The target was a PIN family protein from Acidobacteriota, annotated as the toxin component of a toxin-antitoxin system; the sequence used may represent a single domain. Its binding site was a mostly helical surface, with some adjoining loop, on which charged side chains flanked a patch of small and hydrophobic residues.

Target sequence: MRFTLDSNILVRAVTSPHGPALRVLDTVLGAHALVLSRFILDEVERVLLYPRLQARYRITPKEAARFAGSLADASHLVEPVVVRPIVLSDPDDDPVLYTAVDGKADVLCTRNIQHCAAPEVRSFCAERGIRVMTDLDVLHDLLGGG

The starting design was an antibody Fv: VH: QVQLQESGAEVMKPGASVKISCKATGYTFTRHLMEWVKQRPGHGLEWIGEIYPKTGSTYYNEKFKGKATFTADTSSNTAYMQLSSLTSEDSAVYYCARTDLFVTYWGQGTTLTVSS VL: DIELTQSPATLSVTPGDSVSLSCRASQSVSEKLHWYQQKSHESPRLLIKYASTLASGIPSRFSGSGSGTDFTLSINSVETEDFGMYFCQQFSDDPDTFGGGTKLEIK

The two are predicted to dock like this:
């Protein structure tokens, strides 16, 4: 299967090493295809360096760059074209949605369910064979649990 | 496959400058820090510094400030280190290196000899 | 700069022996320490990342332990291919620094 993981999932894989996000990432890298974009990678690198996360997890710019670079090498990178707004409640998420669309993902994995699981977004994705799921949803419904 | 190919060995006179290249293939060049390391017998390994090609940002070990200058050409996927005002203490093997979450990739090394 | 002191400088052993190599940091580096092997005329090879995690493709006879200031690389049953130089590297604080190395040689 082809998975697009939103930046919030990828950041949680670093900050919660015993949580569902890392398990999803490891399984996707090991047995599936990871589909990302420059937008998602830039967001991951930027978010990992938020002062709150640096203070709590001591993530250095070097470590954030290494994580993003390793994801770039391990994924199929697309440069999405946002042809029209779909995530109307937060249009800044459209590049993530179109990463999944242009990359022909089967799953868009995100915890941003307030915006990315809205009825219009789900309908748009369903027409294209894309399921919008959390990391917990992916583990329980697709990857055999935990 | 990740590969780092350095330029060939150099023999230089004191006071000259030299530019060592590191051609990268097999990965997303702009997304990985490129590091430079000096190795001399009796002095072990010394980290010179790093460049992040995505941003052009550099960090230099204080010992090498004014000695080493890093650049990166993202159109040719090549990193460069210039060493200025060469002395016999600059005679060493110089490596480019790239570390990710799984492994560190090293160039083959560039031998620099500085002699009169 | 964080100074890394490796001991012993040289360790002479017979194949089949088990050995431990020490790396001590002048201040805490947490777990941000790598171990490398370097054979004659070769580039270094990563063995252990983040103090204790075996790098990809490295035999299980290698292991690492420690955190903070005291770190150990262990080789269980040394093989003839294991002889060479071993270095630790810290990346907790800039600049990165390396230990002076331990030479593992045949007795």
């Amino acid at each position: 299967m082809r998975f697009t993981l939103d930046s919030n999932i990828l950041v949680r894989a670093v900050t919660s090493p015993h949580g569902p996000a890392l398990r999803v990432l490891d399984t996707v890298l090991g047995a599936h295809a990871l589909v990302l974009s420059r937008f998602i990678l830039d967001e991951v690198e930027r978010v990992l360096l938020y002062p709150r996360l640096q203070a709590r997890y001591r993530i250095t710019p070097k470590e954030a760059a290494r994580f993003a670079g390793s994801l770039a090498d391990a994924s199929h990178l697309v440069e999405p074209v946002v042809v029209r707004p779909i995530v109307l409640s937060d249009p800044d998420d459209d590049p993530v949605l179109y990463t999944a669309v242009d990359g022909k993902a089967d799953v868009l994995c995100t915890r941003n369910i307030q915006h990315c699981a809205a009825p219009e977004v789900r309908s748009f994705c369903a027409e294209r064979g894309i399921r919008v799921m959390t990391d917990l949803d992916v583990l329980h419904d697709l990857l055999g649990g935990g | 496959q990740v590969q780092l190919q350095e330029s060939g060995a150099e023999v230089m006179k004191p006071g000259a400058s030299v530019k060592i290249s590191c051609k990268a293939t097999g990965y997303t060049f702009t997304r990985h820090l490129m590091e430079w390391v000096k190795q001399r017998p009796g002095h072990g390994l010394e980290w010179i510094g790093e460049i992040y090609p995505k941003t052009g940002s550099t960090y230099y070990n204080e010992k090498f400030k004014g000695k080493a200058t890093f650049t990166a050409d993202t159109s040719s996927n090549t990193a460069y280190m210039q060493l200025s005002s060469l002395t016999s203490e600059d005679s060493a093997v110089y490596y480019c290196a790239r570390t990710d979450l799984f492994v560190t990739y090293w160039g083959q090394g560039t031998t620099l000899t500085v002699s009169s | 700069d964080i100074e890394l002191t490796q001991s012993p400088a040289t360790l002479s052993v017979t194949p089949g022996d088990s050995v431990s190599l020490s790396c001590r940091a002048s201040q805490s580096v947490s777990e941000k320490l790598h171990w490398y092997q370097q054979k004659s005329h070769e580039s270094p090879r990563l063995l252990i990342k983040y103090a204790s995690t075996l790098a990809s493709g490295i035999p299980s006879r290698f292991s690492g332990s420690g955190s903070g200031t005291d770190f150990t690389l262990s080789i269980n049953s040394v093989e003839t291919e294991d002889f060479g130089m071993y270095f630790c590297q810290q990346f907790s604080d800039d600049p990165d620094t390396f230990g002076g190395g331990t030479k593992l040689e045949i007795k």

Residues were numbered sequentially along each chain, rather than by an antibody convention. Binder residues are marked heavy or light, and all others belong to the target. Every structure and outcome described here was predicted computationally, and none was measured. Each round edited the running best, initially the starting design, and was judged against it.

## Round 1: light Lys32 and Asp96

Light Lys32 to Phe was combined with light Asp96 to Pro. The lysine, in CDR-L1, had formed a salt bridge with Glu63 and a hydrogen bond to the backbone of Arg58, despite lying near that residue's positive charge. The aspartate, in CDR-L3, had paired with Lys62.

Predicted affinity was far lower, and the edits were discarded. The model could not place the variant reliably. Neither new side chain could form a salt bridge, and proline may also have distorted its loop, but the edits could not be weighed separately.

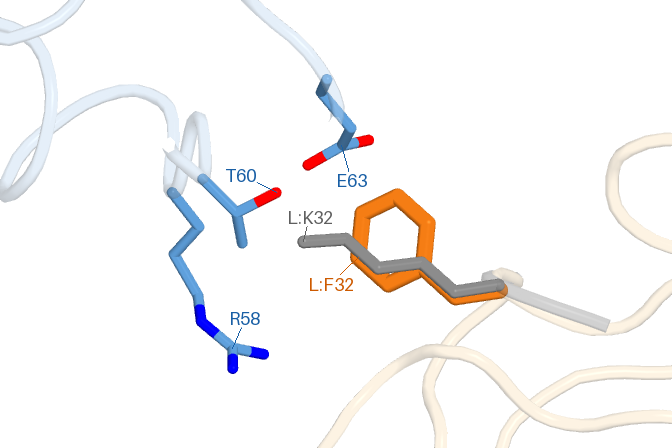
Light Lys32 to Phe, overlaid on the earlier pose near Arg58, Thr60 and Glu63, with the old side chain gray, the new one orange and target residues blue. The close-ups each come from a single predicted structure, whose polar contacts are dashed; the text follows the consensus of the predictions, so the two can differ.

## Round 2: heavy Tyr52

The next edit was heavy Tyr52 to Trp, in CDR-H2. The tyrosine had rested against Glu45 and Ala65 and made a hydrogen bond to Glu45.

This variant underperformed badly in silico and was dropped. No dependable binding arrangement emerged. Tryptophan is bulkier and carries its hydrogen-bond donor in a different place, so it may have fitted poorly between these residues.

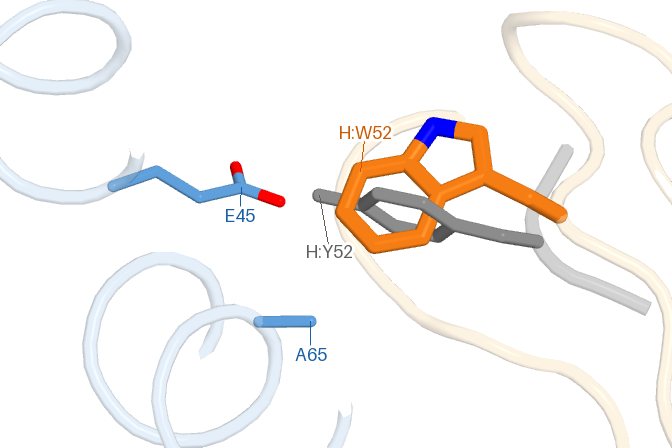
Heavy Tyr52 to Trp, superimposed on the earlier pose beside Glu45 and Ala65.

## Round 3: heavy Leu101

In CDR-H3, heavy Leu101 to Val shortened a side chain that had lain against Phe67 and Ser70. The leucine's backbone had also hydrogen-bonded to Ser70.

The variant ranked lower, leaving the starting design in place. Its position on the target was uncertain, so new contacts could not be assigned. Valine, which branches close to the backbone, plausibly lacked the reach to cover Phe67.

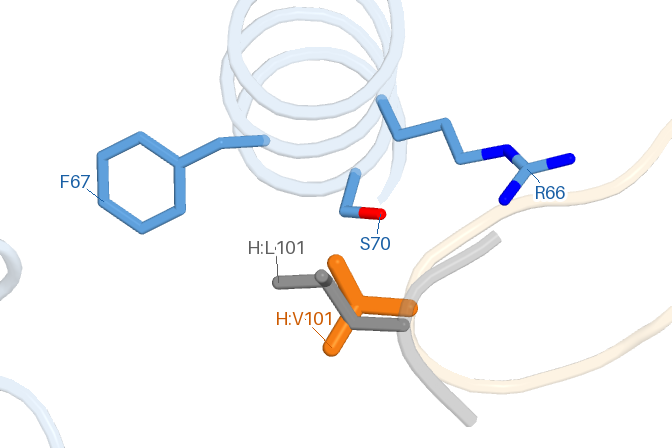
Heavy Leu101 to Val, with Arg66, Phe67 and Ser70.

## Round 4: heavy Arg31

Heavy Arg31 to Tyr altered CDR-H1, where the arginine had touched Leu41 and Ala72 and formed salt bridges with Asp42 and Glu45.

The edit was expected to enhance affinity, and the variant became the running best. Tyrosine kept the contact with Leu41 and Ala72, packed against Arg38 as well, and hydrogen-bonded to Asp42. A broad ring with a polar tip seemed to suit this mixed surface, and it avoided placing a positive charge near Arg38.

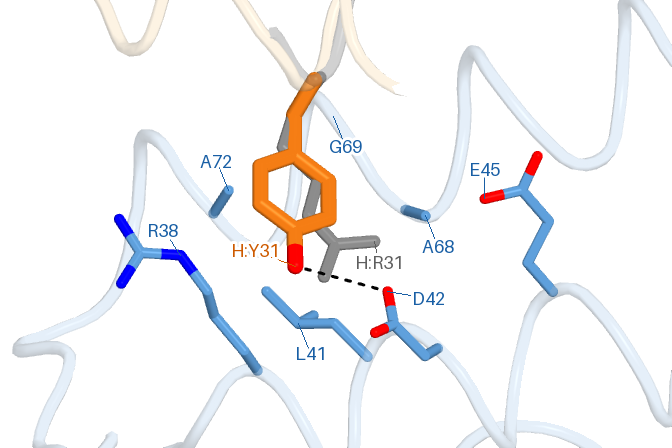
Heavy Arg31 to Tyr, among Arg38, Leu41, Asp42, Glu45 and Ala72.

## Round 5: heavy Lys54

Heavy Lys54 to Ser replaced the CDR-H2 residue that had made salt bridges with Asp42 and Glu45.

By the model, the variant was much less likely to bind, and it was set aside. The prediction did not settle on a trustworthy complex. Short, neutral serine probably left the acidic pair without a countercharge, especially as heavy position 31 no longer supplied one.

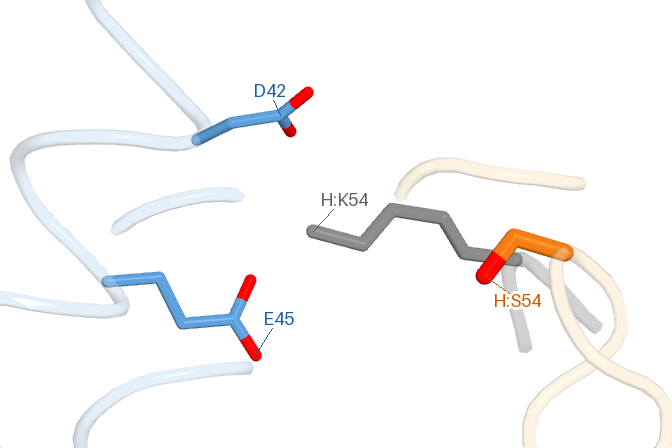
Heavy Lys54 to Ser, laid over the earlier pose next to Asp42 and Glu45.

## Round 6: light Phe91

Light Phe91 to Thr exchanged a CDR-L3 ring for a small polar side chain. In the running best, that ring had leaned on Glu63.

Predicted affinity was lower, so phenylalanine stayed. Threonine made no consistent contact with the target. The ring had presumably filled space beside the glutamate that a smaller residue left open.

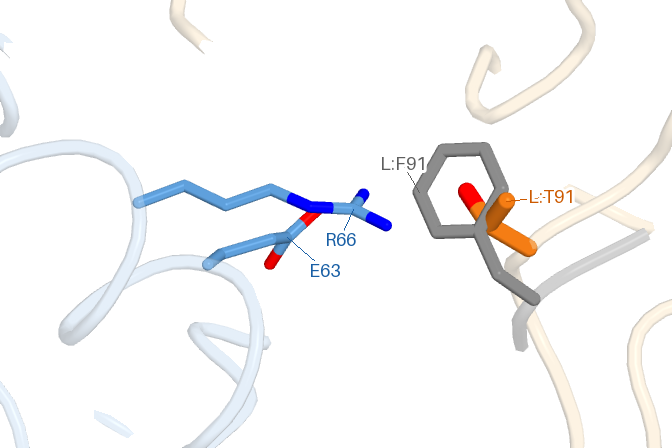
Light Phe91 to Thr, near Glu63 and Arg66.

## Round 7: heavy Lys54

Heavy Lys54 to Arg offered a different positive group to Asp42 and Glu45, the lysine's salt-bridge partners.

The variant ranked lower and was not retained. Arginine paired with the same acids, but contacts shifted elsewhere: Lys62 gained a salt bridge with light Asp94 and lost one with heavy Glu35, while light Tyr50 stopped packing on Glu63. The larger group may have nudged the binder out of position. Together with the serine result, this suggested that both charge and shape mattered.

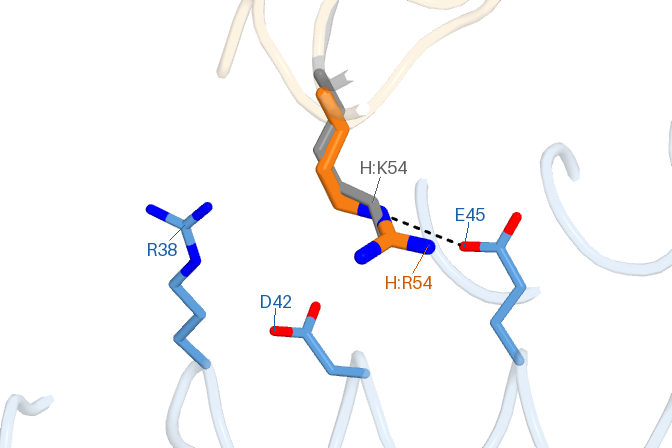
Heavy Lys54 to Arg, with Arg38, Asp42 and Glu45.

## Round 8: heavy Tyr31

Heavy Tyr31 to Ile substituted an aliphatic side chain for the ring that had covered Arg38, Leu41 and Ala72 and hydrogen-bonded to Asp42.

The edit was expected to reduce affinity sharply and was rejected. Isoleucine still touched Arg38 and Ala72 but missed Leu41 and Asp42. Nearby, Asp73 lost its backbone hydrogen bond from heavy Thr28 and its packing with heavy His32. Light Tyr50 also lost packing on Glu63, although light Asp94 paired with Lys62. The position apparently needed length and a polar end, which both arginine and tyrosine had provided.

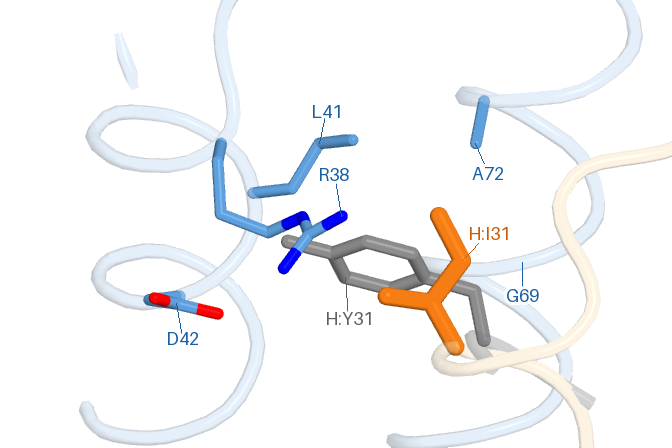
Heavy Tyr31 to Ile, facing Arg38, Leu41, Asp42 and Ala72.

## Round 9: light Ser30

Light Ser30 to Asp introduced a charge in CDR-L1, at a residue that had made no lasting contact with the target.

The variant outperformed the running best in silico and replaced it. The aspartate formed a salt bridge with Arg58, and light Phe91 came to rest against Lys62. The gain most likely arose from recruiting an idle position to complement a positive charge at the edge of the site.

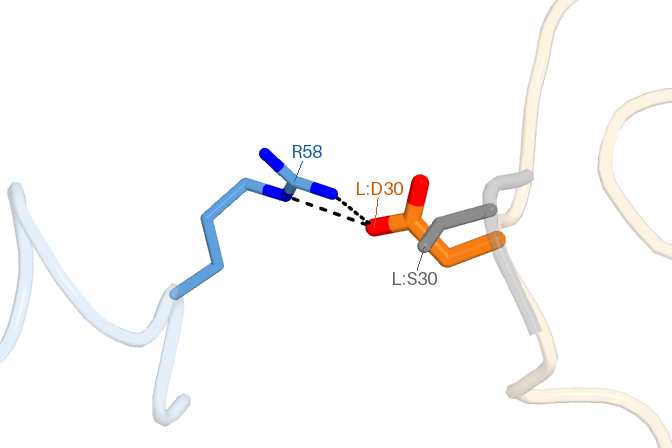
Light Ser30 to Asp, opposite Arg58.

## Round 10: light Lys32 and Asp94

Light Lys32 to Arg was paired with light Asp94 to Tyr. The lysine had hydrogen-bonded to the Arg58 backbone and met Glu63 through packing and a salt bridge. The aspartate, in CDR-L3, by then only grazed Lys62.

Predicted affinity was higher, and both edits were carried forward. Arginine preserved the lysine's interactions and also lay against Thr60, while tyrosine packed on Lys62. Either could have helped by covering more surface, but neither was tested alone.

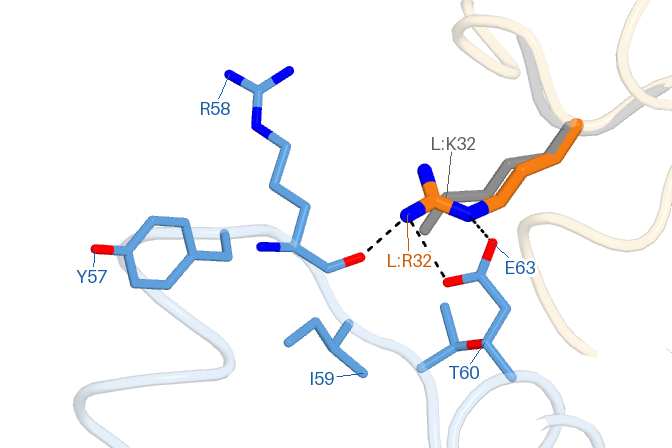
Light Lys32 to Arg, alongside Arg58, Thr60 and Glu63.

## Round 11: heavy Leu101 and light Glu31

Heavy Leu101 to Trp was made together with light Glu31 to Asp. The leucine had contacted Phe67 and Ser70, whereas the glutamate had no regular partner on the target.

The model judged this variant less likely to bind, and neither edit was kept. Tryptophan touched Glu63, Arg66 and Phe67 and retained the backbone hydrogen bond to Ser70; the aspartate remained unengaged. Light Arg32 lost its packing on Glu63, as did light Phe91 on Lys62. The large ring may have crowded the light chain, although this round did not isolate its effect.

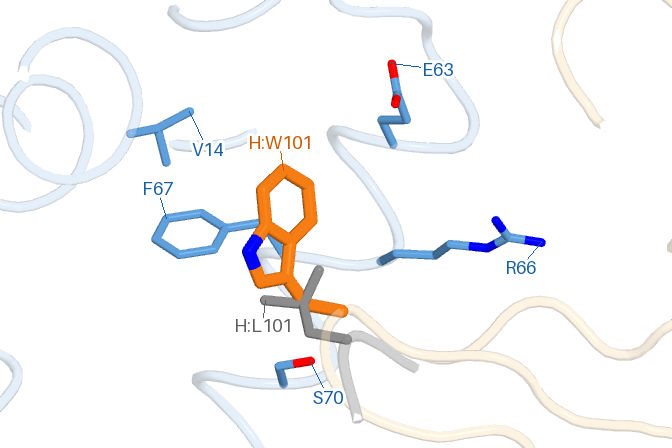
Heavy Leu101 to Trp, surrounded by Glu63, Arg66, Phe67 and Ser70.

## Round 12: heavy Leu101

Heavy Leu101 to Trp was then made alone, again replacing the side chain that had packed on Phe67 and Ser70.

It ranked lower and was abandoned, showing that tryptophan was unfavorable even without a second edit. The ring reached Glu63 and Phe67, and the backbone hydrogen bond persisted, but packing on Ser70 disappeared. Since valine had also fallen short, the site seemed to favor leucine's intermediate size and shape.

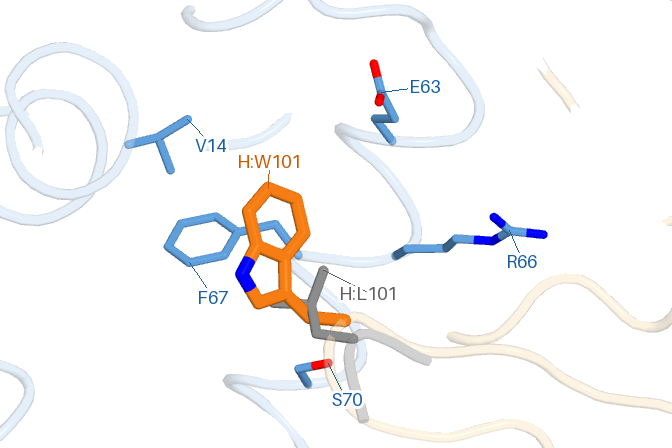
Heavy Leu101 to Trp as a single edit, near Glu63, Phe67 and Ser70.

## Round 13: heavy Leu101 and Phe102

Heavy Leu101 to Trp was accompanied by heavy Phe102 to Leu. The original leucine had sat against Phe67 and Ser70, and the phenylalanine had only brushed Ser70.

The pair was expected to reduce affinity, so the running best stood. Tryptophan made the same contacts as in the preceding round, the new leucine stayed marginal, and light Phe91 lost contact with Lys62. Shrinking the neighbor evidently did not make up for the larger ring.

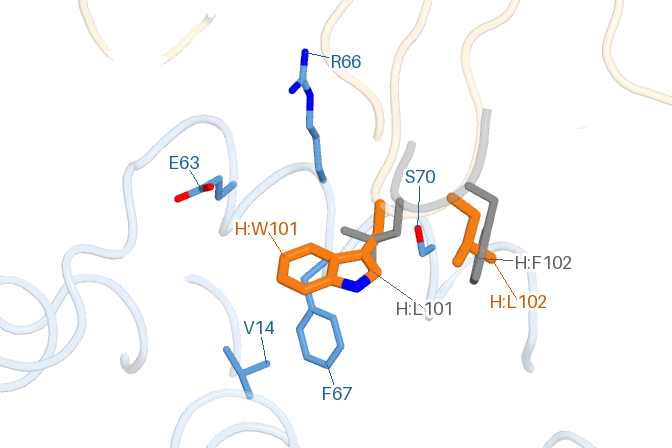
Heavy Leu101 to Trp and heavy Phe102 to Leu, with Glu63, Phe67 and Ser70.

## Round 14: heavy Tyr52

Heavy Tyr52 to His put a smaller ring where tyrosine had packed on Glu45 and Ala65 and hydrogen-bonded to Glu45.

This design underperformed in silico and was not adopted. Histidine kept the hydrogen bond but lost the packing. Heavy Lys54 gained packing on Asp42, while light Tyr94 parted from Lys62. A hydrogen bond alone appeared insufficient, and with tryptophan also disfavored, tyrosine's particular dimensions probably mattered.

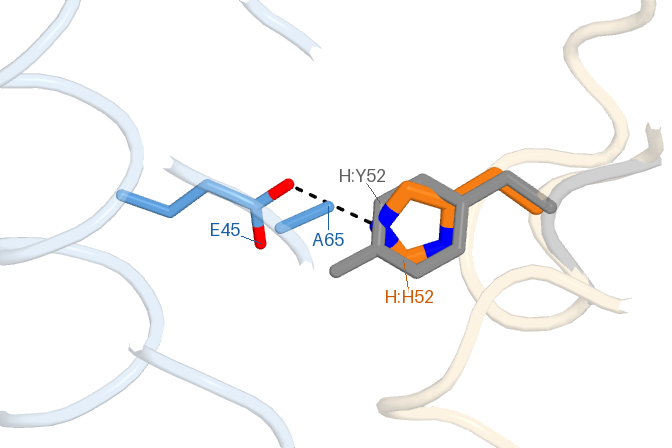
Heavy Tyr52 to His, beside Glu45 and Ala65.

## Round 15: heavy Leu33

Heavy Leu33 to Ile changed the branching of a CDR-H1 side chain that had rested on Lys62 and Ala65.

Predicted affinity was essentially unchanged, and leucine was retained. Isoleucine touched the same residues, although light Phe91 no longer packed on Lys62. The position seemed to tolerate either isomer.

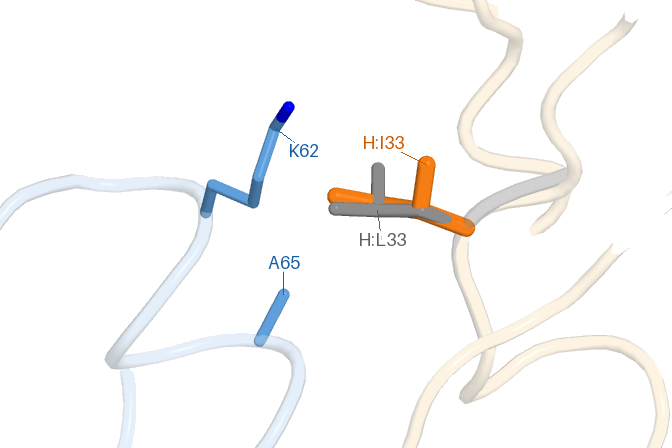
Heavy Leu33 to Ile, against Lys62 and Ala65.

## The resulting design and the target's preferences

The best design overall came from round 10. It carried heavy Arg31 to Tyr, light Ser30 to Asp, light Lys32 to Arg and light Asp94 to Tyr. It ranked far higher than the starting design, and its interface was predicted with confidence.

Its sequence was: VH: QVQLQESGAEVMKPGASVKISCKATGYTFTYHLMEWVKQRPGHGLEWIGEIYPKTGSTYYNEKFKGKATFTADTSSNTAYMQLSSLTSEDSAVYYCARTDLFVTYWGQGTTLTVSS VL: DIELTQSPATLSVTPGDSVSLSCRASQSVDERLHWYQQKSHESPRLLIKYASTLASGIPSRFSGSGSGTDFTLSINSVETEDFGMYFCQQFSDYPDTFGGGTKLEIK

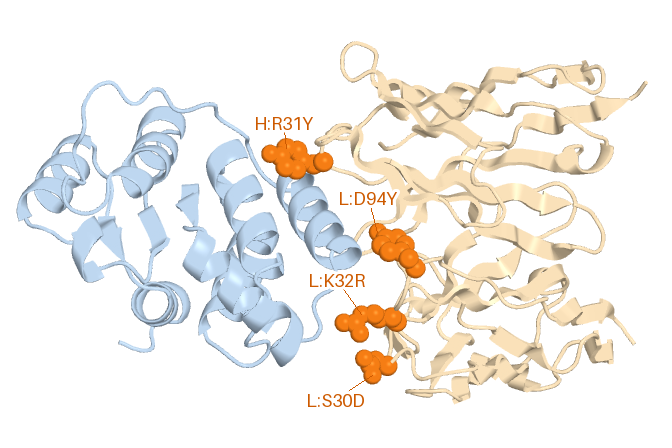
The whole final complex, with the target pale blue, the binder pale orange and side chains that differ from the start shown as orange spheres.

On the heavy chain, the predictions favored tyrosine at position 31, spanning Arg38, Leu41 and Ala72 with its hydroxyl available to Asp42. They also favored tyrosine at 52 against Glu45 and Ala65, lysine at 54 for Asp42 and Glu45, and leucine at 101 against Phe67 and Ser70. Position 33 accepted leucine or isoleucine. Other modelled contacts were never tested by an edit: heavy Glu35 and Glu50 paired with Lys62, heavy Glu35 also with Arg66, and heavy Thr28, His32 and Arg98 engaged Asp73.

On the light chain, the predictions favored an acid at position 30 for Arg58 and phenylalanine over threonine at 91. Arginine at 32, facing Glu63, and tyrosine at 94, against Lys62, were supported only as a pair. Likewise, the case for keeping a positive charge at 32 and aspartate at 96 rested on removing both together.

The edits to avoid, by the model, were those that stripped away charge partners for Asp42, Glu45, Lys62 and Glu63 without compensating packing, put a short nonpolar residue at heavy 31, or changed the size of heavy 52, 54 or 101 in either direction. The predictions favored adding contacts around the rim of the site while preserving the close fit of those residues.